# Substitutions in an antibody Fv against a VPS9 domain

The binder, an antibody Fv, covers a surface of helices and loops on the VPS9 domain of human ankyrin repeat domain-containing protein 27. This surface joins the domain's N-terminal stretch, parts of its central helices and its C-terminal tail.

Target sequence: ASEDAAFNKITRSLQDLQQKDIGVKPEFSFNIPRAKRELAQLNKCTSPQQKLVCLRKVVQLITQSPSQRVNLETMCADDLLSVLLYLLVKTEIPNWMANLSYIKNFRFSSLAKDELGYCLTSFEAAIEYIRQGSLSAKP

Starting design: VH: QVQLVQSGAEVKKPGASVKVSCKASGYTSNDYTMHWVRQAPGQGLEWMGRIDFDDGGTKYAPRLQDRVTMTRDTSTSTVYMELSSLRSEDTAVYYCARISSGSDAYWGQGTTVTVSS VL: DVVMTQSPLSLPVTLGQPASISCKSSQSLLNYNGRSQLNWFQQRPGQSPRRLIYEGSNRDSGVPDRFSGSGSGTDFTLKISRVEAEDVGVYYCMQSGELPRTFGQGTRLEIK

Folding the sequences together gives this model.
């Protein structure tokens, strides 16, 4: 729809954006190429549940530590946001608003309080950040 | 300092294919997009497409979509542009370029491809 | 495709005098953040293009301050405040708001 056209115009203008321009820390970049490929499969998912599982897998990929050390800190919310912003800009999905509407109209008995709900909310926050014009490719 | 060094000039017959390479040096990250732009003799610039170096994702100009293929090799920091079914109107200088809104732009030196019978 | 139209196509200029090149797009290049997705490139004789201006008005590093870009939306101008001999070449605008990327026809700047 027109919301998707407006969003796509923003992301197309940012297609050459680099991770450093958004503030993605190098230690969180390890799985970004794989996460990007996983997110690109979103439109091949045929149900709201499958789409949520896709989003969860993306978040899992980018929050995984490359180290096996037990004392390794999890990434903070700002770090997660930075990676999701990069993925949203660099993964061309023409119908994000339609996908969100489709997923959100699906009823889950436990959606609001579980990992799937967290993943969805994290993507929604990143999408809104882009829509608000808060992201710039300007150095 | 980033430098983009392209392969040498090519002479091809109509119907053949050409593969031009573009090697990036002085760059430490796979996080960039490489564009290809060509320029026929005495003519302006025509965008051909782009490739994301990190995962190889591509977008091509619709006029060329059926004939152009872009690939990359992360181990050598090299991108490739292959144009098939060459015609005389494909005679041009072919450039690779990093054209990023948030970073300085860099262009290769150009590769002359001549298609003649 | 977004059509980019440059004028003039040929621009003879006396050394030391100002030069002005116009570029018009067939649709607005204005982004959500108020910046225009318009770039200016210089191609000196026998050389590869070089970007001068991005986002309508921002100079790339190493570009002399005699080059300036202005305009918004659909109408853009590249100005050279004092033309030098090294400025001879062809100047192109390019939109980066849509795929495919599209260039203007070019403006050939020459010294009279």
């Amino acid at each position: 729809a027109s919301e998707d056209a407006a969003f796509n115009k923003i992301t197309r203008s940012l297609q050459d954006l680099q991770q450093k321009d958004i503030g993605v820390k190098p230690e969180f970049s390890f799985n970004i190429p794989r996460a990007k490929r996983e997110l690109a499969q979103l439109n091949k998912c045929t149900s709201p549940q499958q789409k949520l599982v896709c989003l969860r897998k993306v978040v899992q990929l980018i929050t995984q530590s490359p180290s096996q050390r037990v004392n390794l800190e999890t990434m903070c919310a700002d770090d997660l946001l930075s990676v999701l912003l990069y993925l949203l800009v660099k993964t061309e999905i023409p119908n994000w608003m339609a996908n969100l509407s489709y997923i959100k109209n699906f009823r889950f008995s436990s959606l609001a309080k579980d990992e799937l709900g967290y993943c969805l909310t994290s993507f929604e926050a990143a999408i809104e950040y882009i829509r608000q014009g808060s992201l710039s490719a300007k150095p | 300092q980033v430098q983009l060094v392209q392969s040498g000039a090519e002479v091809k017959k109509p119907g053949a294919s050409v593969k031009v390479s573009c090697k990036a040096s002085g760059y430490t990250s796979n996080d960039y997009t490489m564009h290809w732009v060509r320029q026929a003799p005495g003519q302006g610039l025509e965008w051909m497409g782009r490739i994301d170096f990190d995962d190889g994702g591509t977008k091509y100009a619709p006029r060329l979509q059926d004939r152009v293929t872009m690939t990359r090799d992360t181990s050598t920091s090299t991108v490739y542009m292959e144009l098939s079914s060459l015609r005389s109107e494909d005679t041009a200088v072919y450039y690779c370029a990093r054209i990023s809104s948030g970073s300085d732009a860099y262009w290769g030196q150009g590769t002359t491809v001549t298609v003649s019978s | 495709d977004v059509v980019m139209t440059q004028s003039p196509l040929s621009l003879p200029v006396t050394l030391g005098q100002p030069a002005s090149i116009s570029c018009k797009s067939s649709q607005s290049l204005l982004n959500y953040n108020g910046r225009s997705q318009l770039n200016w490139f210089q191609q000196r004789p026998g050389q590869s293009p070089r970007r001068l201006i991005y986002e309508g008005s921002n100079r790339d590093s190493g570009v002399p301050d005699r080059f300036s870009g202005s305009g918004s939306g659909t109408d853009f101008t590249l100005k050279i405040s004092r033309v030098e001999a090294e400025d001879v070449g062809v100047y192109y605008c390019m939109q980066s708001g849509e795929l495919p990327r599209t260039f203007g026809q070019g403006t050939r700047l020459e010294i009279k």

All structures are predicted, and the binding outcomes are computed from their interfaces, not measured. Numbering is sequential along each chain and follows no antibody scheme. Each mutant is made from, and compared with, the working design, meaning the best so far.

## Mutant 1

Heavy-chain I to R at position 99 and G to L at position 102, with light-chain R to K at position 35, improve predicted binding. Heavy-chain I99 only grazes target D16, whereas the arginine hydrogen-bonds to that residue's backbone and pairs with target D21, so its reach and charge may help. The leucine trades a backbone bond to target A137 for packing against P139, and the lysine gives up a bond to target S136. All three are carried forward, their separate effects unknown.

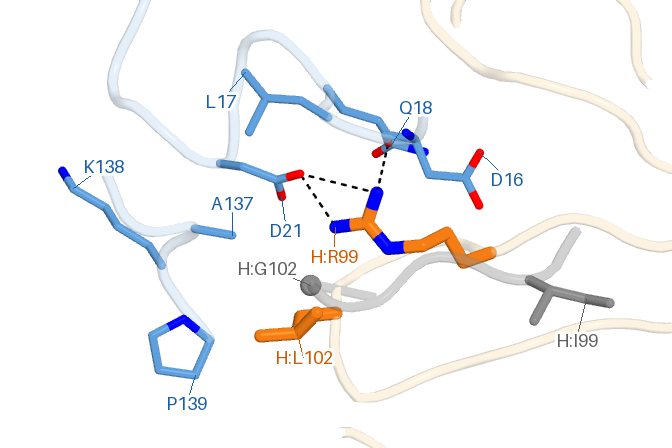
Heavy-chain I to R at position 99 and G to L at position 102 near target D16, D21 and P139, with old side chains gray, new ones orange and target residues blue. Here and below, any dashes link polar atoms that lie close in one sampled model; the description keeps to bonds found in a majority of the models.

## Mutant 2

With heavy-chain D to S at position 31 and R to H at position 99, plus light-chain R to D at position 101, computed binding drops sharply. No reliable pose emerges. The replaced arginines form salt bridges with target D21 and D16, and an aspartate near D16 could turn attraction into repulsion.

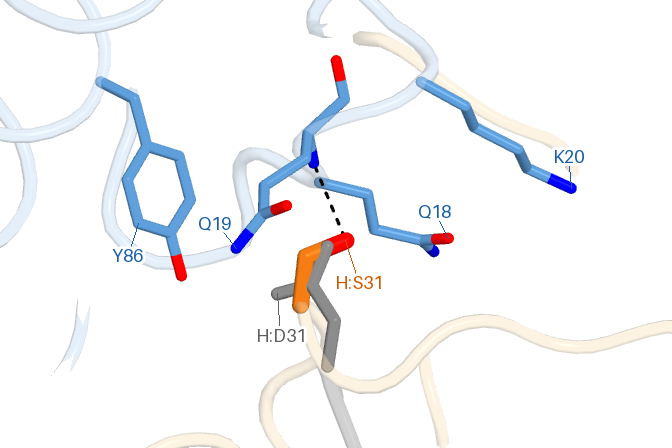
Heavy-chain D to S at position 31, with target Q18, Q19 and Y86.

## Mutant 3

Heavy-chain R to Y at position 50 and light-chain N to Q at position 31 leave predicted binding essentially unchanged. The tyrosine rests against target Q15 but loses the arginine's polar links to Q15 and E92. The longer glutamine keeps a hydrogen bond to target S13 and also reaches K9 and I10, so gains may offset losses.

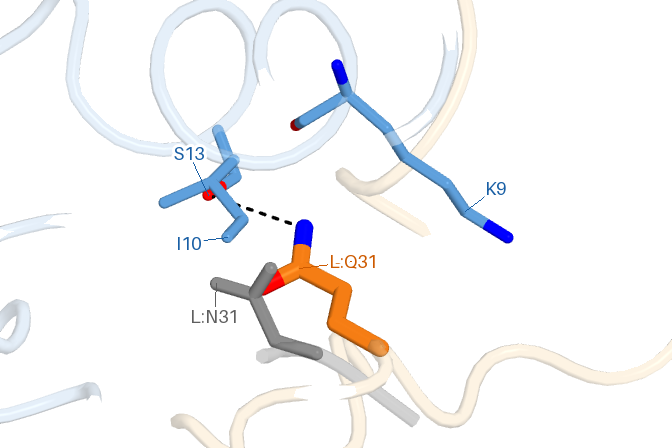
Light-chain N to Q at position 31, with target K9, I10 and S13.

## Mutant 4

A mutant with heavy-chain D to Q at position 31, H to K at position 35 and D to E at position 52 ranks about level. In a shifted pose, the glutamine still meets target Q19, while the lysine leaves target D16 for the P139 backbone. The glutamate keeps the salt bridge to target K90 and exchanges K36 for Y86.

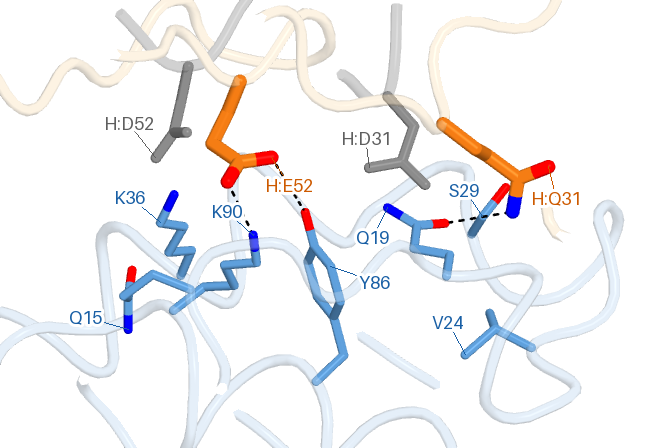
Heavy-chain D to Q at position 31 and D to E at position 52, with target Q19, Y86 and K90.

## Mutant 5

Heavy-chain T to A at position 33, R to I at position 99 and L to G at position 102 greatly weaken the modelled interaction. The pose is uncertain. Two earlier substitutions are reversed, and alanine lacks the hydroxyl that bonds to target K90, so several losses may add up.

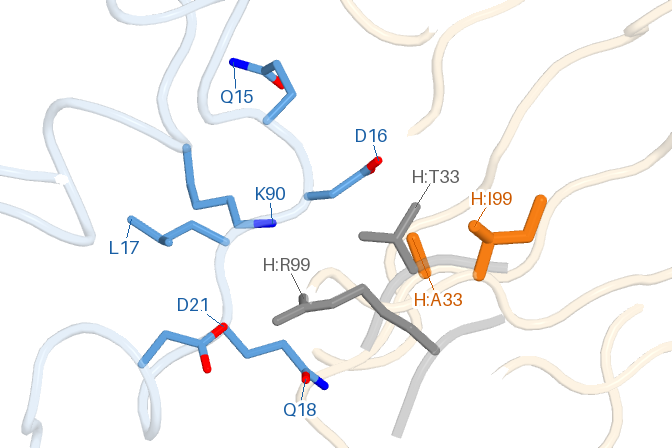
Heavy-chain R to I at position 99 and T to A at position 33, with target D16, D21 and K90.

## Mutant 6

After heavy-chain R to L at position 99 and S to F at position 100, computed binding goes down. Leucine cannot reproduce the arginine's salt bridge to target D21. The phenylalanine lies against target D16, L17 and D21, but this packing apparently fails to compensate here.

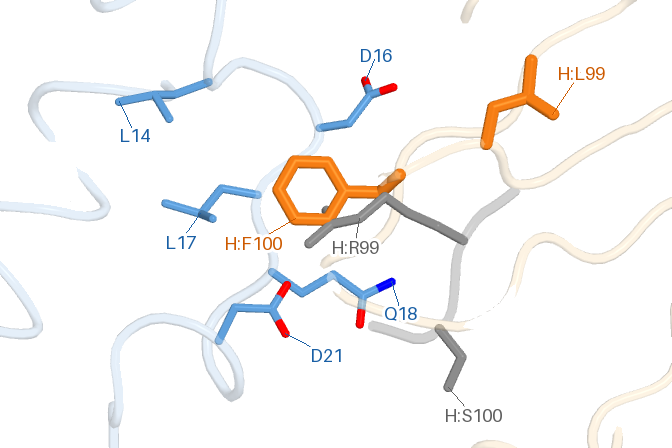
Heavy-chain R to L at position 99 and S to F at position 100, with target D16, L17 and D21.

## Mutant 7

Heavy-chain R to Y at position 99 and L to M at position 102 probably reduce predicted binding. The tyrosine only brushes target D16 and Q18, and the D21 salt bridge disappears. The flexible methionine packs along target L17, D21, S136 and A137 instead of P139, seemingly without making up the difference.

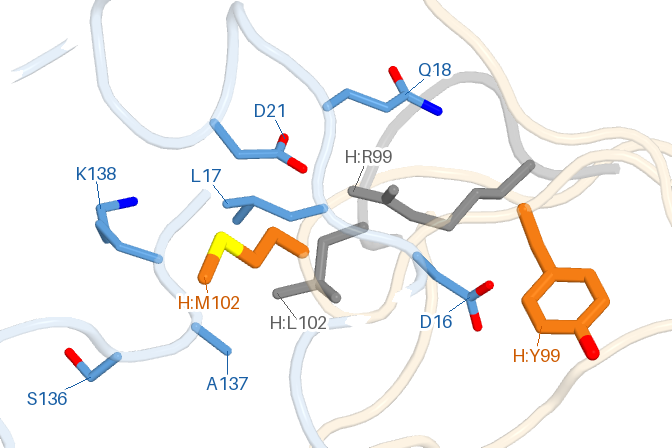
Heavy-chain R to Y at position 99 and L to M at position 102, with target D16, D21 and A137.

## Mutant 8

Combining heavy-chain R to I at position 99 with light-chain E to L at position 98 gives a mutant that ranks worse. Neither hydrophobic replacement holds a lasting contact, and the pose moves. Losing the salt bridges to target D21 and R12 is a plausible cause.

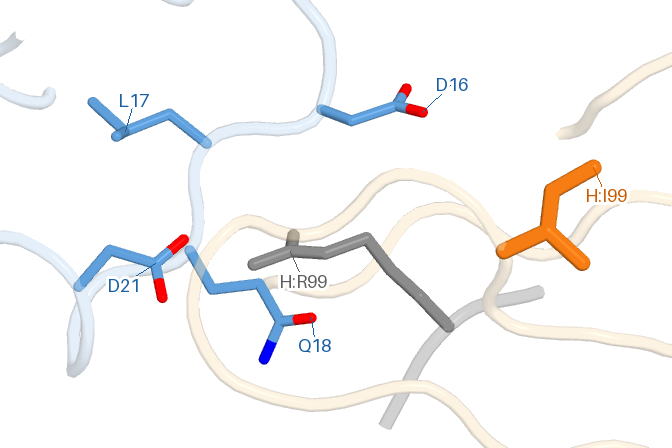
Heavy-chain R to I at position 99, with target D16, Q18 and D21.

## Mutant 9

Heavy-chain D to Q at position 55, S to W at position 101 and L to Y at position 102 send computed binding steeply down. The binder cannot be placed with confidence. Glutamine removes a charge that pairs with target K36, and the adjacent aromatic rings may crowd the interface.

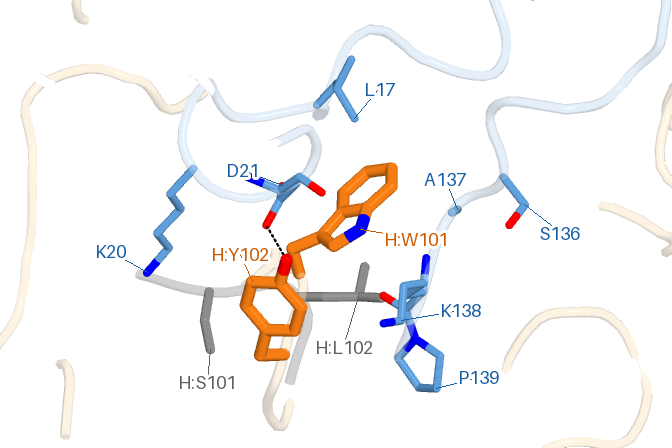
Heavy-chain S to W at position 101 and L to Y at position 102, with target K20 and P139.

## Mutant 10

With heavy-chain T to V at position 33, R to L at position 99 and S to Y at position 100, the modelled interaction holds roughly steady. The valine swaps a bond to target K90 for packing against D16, and the arginine's polar contacts vanish. The tyrosine may stand in for them, since it hydrogen-bonds to target D21 and the backbone of D16 and Q18.

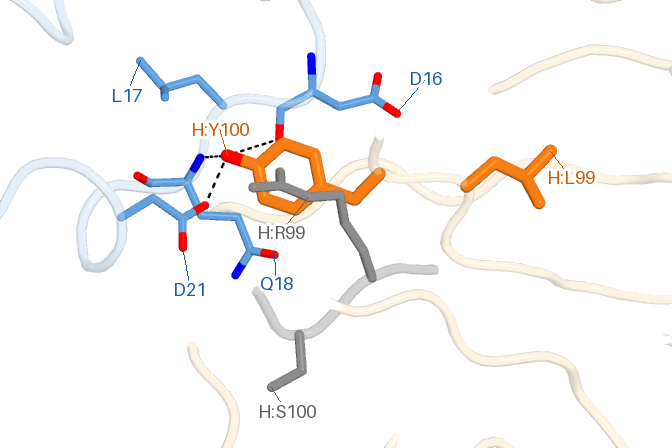
Heavy-chain R to L at position 99 and S to Y at position 100, with target D16, Q18 and D21.

## Mutant 11

Light-chain N to L at position 31 and Y to D at position 32 strengthen the modelled interaction. The leucine replaces a hydrogen bond to target S13 with packing against K9 and I10, whose aliphatic portions suit it. The aspartate meets target A6, abandoning the tyrosine's broader contacts. As the pose shifts, light-chain N33 reaches target I10 and light-chain K35 bonds to the target G133 backbone, suggesting a better fit for the whole loop. Both substitutions join the working design.

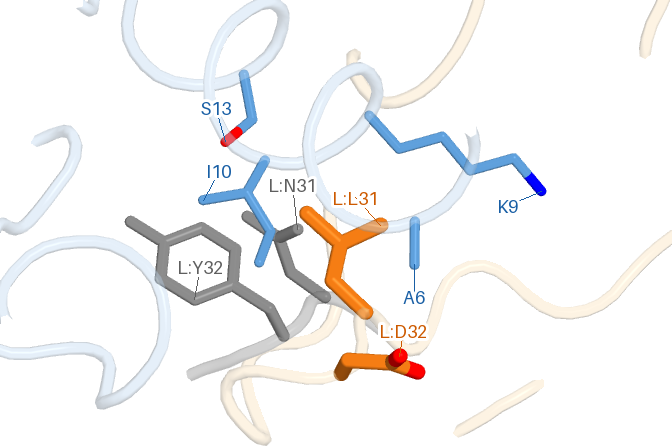
Light-chain N to L at position 31 and Y to D at position 32, with target A6, K9 and I10.

## Mutant 12

Heavy-chain R to L at position 99 and light-chain D to S at position 32 make little difference to computed binding. Both new residues barely reach the target, and the salt bridge to target D21 is lost. New bridges from heavy-chain R50 and D52 to target D16 and K90 may compensate.

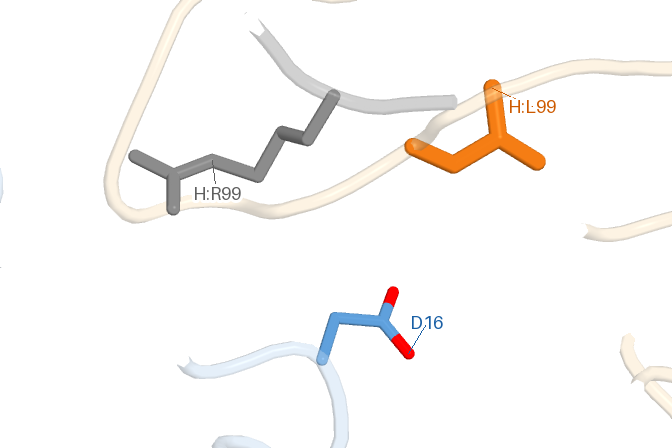
Heavy-chain R to L at position 99, with target D16.

## Mutant 13

After heavy-chain T to V at position 33 and R to Y at position 50, the design ranks slightly better. The valine, like the threonine, only skims the target, and the tyrosine keeps the packing against target Q15 without the hydrogen bond. Heavy-chain D52 regains its salt bridge to target K90, but the substituted residues' own contacts do not explain the gain. Both are kept.

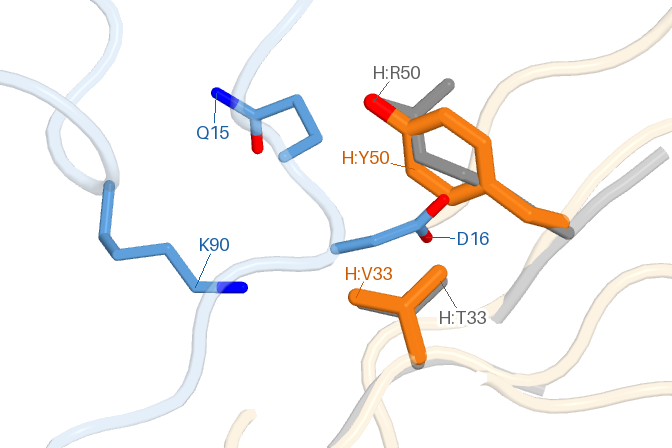
Heavy-chain T to V at position 33 and R to Y at position 50, with target Q15, D16 and K90.

## Mutant 14

Heavy-chain R to Y at position 99, with light-chain E to S at position 55 and E to L at position 98, greatly reduces predicted binding. The tyrosine still lies against target D16 in an altered pose. Removing the glutamates costs a hydrogen bond to target S136 and salt bridges to K9 and R12, which may anchor the light chain.

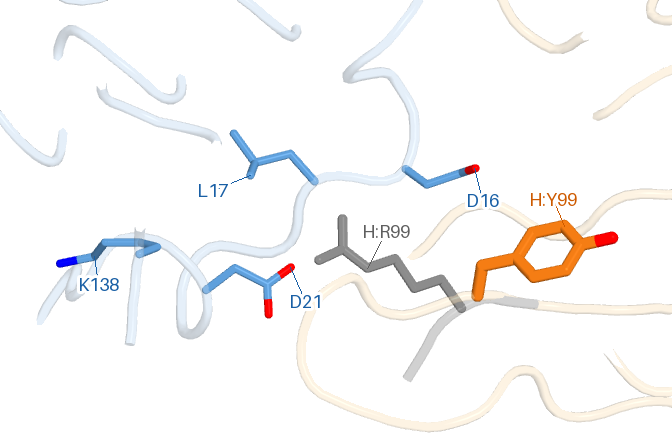
Heavy-chain R to Y at position 99, with target D16, D21 and K138.

## Mutant 15

With heavy-chain S to E at position 103 and light-chain Q to H at position 37, the modelled interaction probably gets weaker. The glutamate, like the serine, scarcely meets the target's tail, and the histidine preserves packing against target S13. These contacts offer no clear explanation.

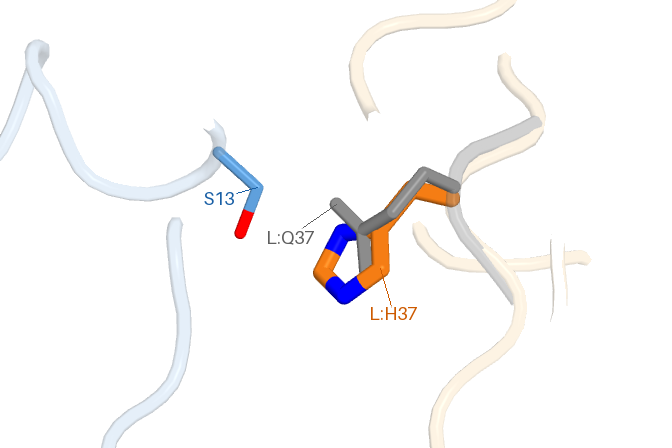
Light-chain Q to H at position 37, with target S13.

## Mutant 16

Heavy-chain R to L at position 99 and S to F at position 100, repeated on the current working design, leave its rank about the same. The leucine largely withdraws from target D16, while the phenylalanine takes up packing and a backbone hydrogen bond there. The contrast with mutant 6 suggests that this pair's effect depends on its surroundings.

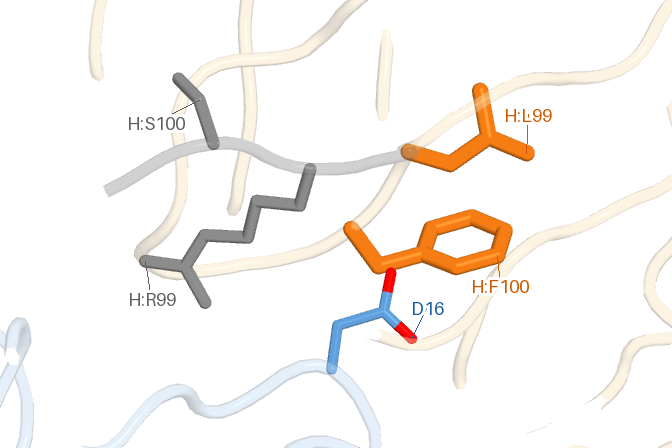
Heavy-chain R to L at position 99 and S to F at position 100, with target D16.

## Mutant 17

For heavy-chain S to Y at position 101 and light-chain K to T at position 35, predicted binding is effectively unchanged. The tyrosine covers target L14, D16 and L17, whereas the serine meets K20. The shorter threonine loses the lysine's bonds to the target backbone at G133 and L135, possibly cancelling any benefit.

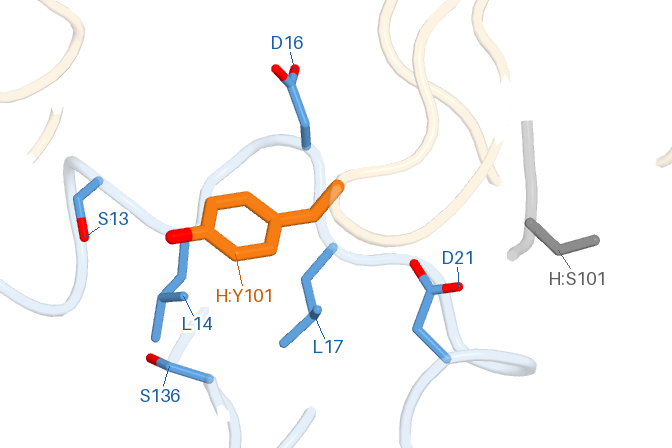
Heavy-chain S to Y at position 101, with target L14, D16 and L17.

## Mutant 18

With heavy-chain D to E at position 54, G to K at position 57 and S to F at position 100, computed binding goes up. Neither the aspartate nor the glycine holds a stable contact. The longer glutamate pairs with target K36 and hydrogen-bonds to Q19 and Y86, while the lysine pairs with target E92 and bonds to Q15. The phenylalanine only grazes target D16, so the charged residues seem the likelier contributors, although neither is tested alone. All three are retained.

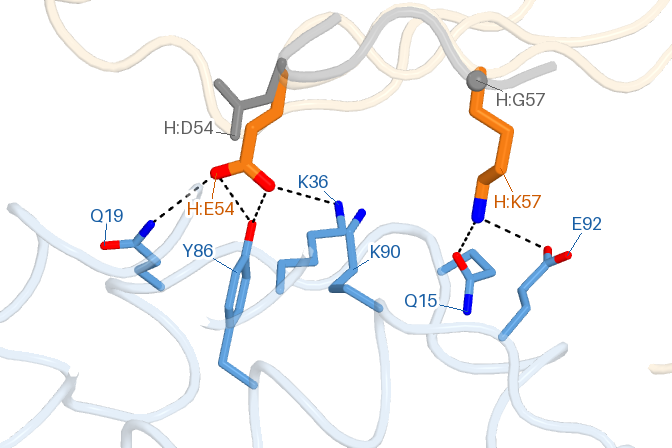
Heavy-chain D to E at position 54 and G to K at position 57, with target K36, Y86 and E92.

## The final design

Mutant 18 is the best overall and also carries the substitutions of mutants 1, 11 and 13. It ranks far better than the starting design, and its interface is predicted with confidence.

Final design: VH: QVQLVQSGAEVKKPGASVKVSCKASGYTSNDYVMHWVRQAPGQGLEWMGYIDFEDGKTKYAPRLQDRVTMTRDTSTSTVYMELSSLRSEDTAVYYCARRFSLSDAYWGQGTTVTVSS VL: DVVMTQSPLSLPVTLGQPASISCKSSQSLLLDNGKSQLNWFQQRPGQSPRRLIYEGSNRDSGVPDRFSGSGSGTDFTLKISRVEAEDVGVYYCMQSGELPRTFGQGTRLEIK

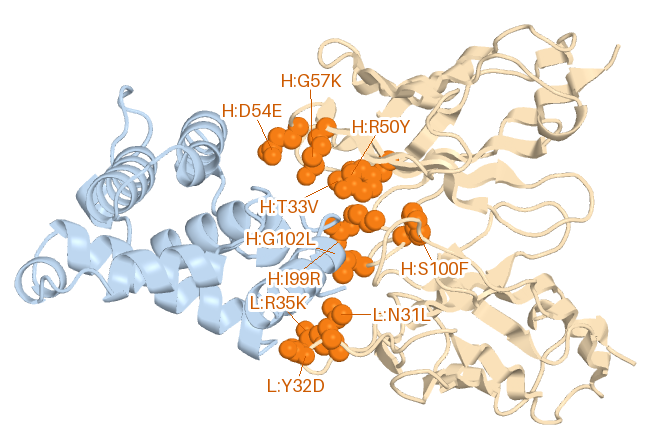
The whole final complex, with the target pale blue, the binder pale orange and side chains that differ from the start as orange spheres.

## What the predictions favor

The predictions favor complementary charges with enough reach. Acidic side chains at heavy-chain positions 52, 54 and 55 meet target K36 and K90, and lysines at heavy-chain positions 57 and 59 meet target E92. Light-chain E98 pairs with target K9 and R12.

The target loop around D16 and Q18 takes hydrogen bonds from heavy-chain D31, H35, R99 and S101, and the arginine also reaches target D21. Leucine at heavy-chain position 99 is tolerated in some combinations, apparently when other residues compensate. Nonpolar packing comes from light-chain L31 against target K9 and I10, and from heavy-chain L102 against target L17 and A137.

The predictions disfavor mutants that replace light-chain E98 with leucine, reverse the charge of light-chain R101, or put isoleucine, histidine or tyrosine at heavy-chain position 99. The same holds for removing the charge of heavy-chain D55 while placing large aromatics at heavy-chain positions 101 and 102. Because every mutant combines substitutions, each single-position preference remains an inference.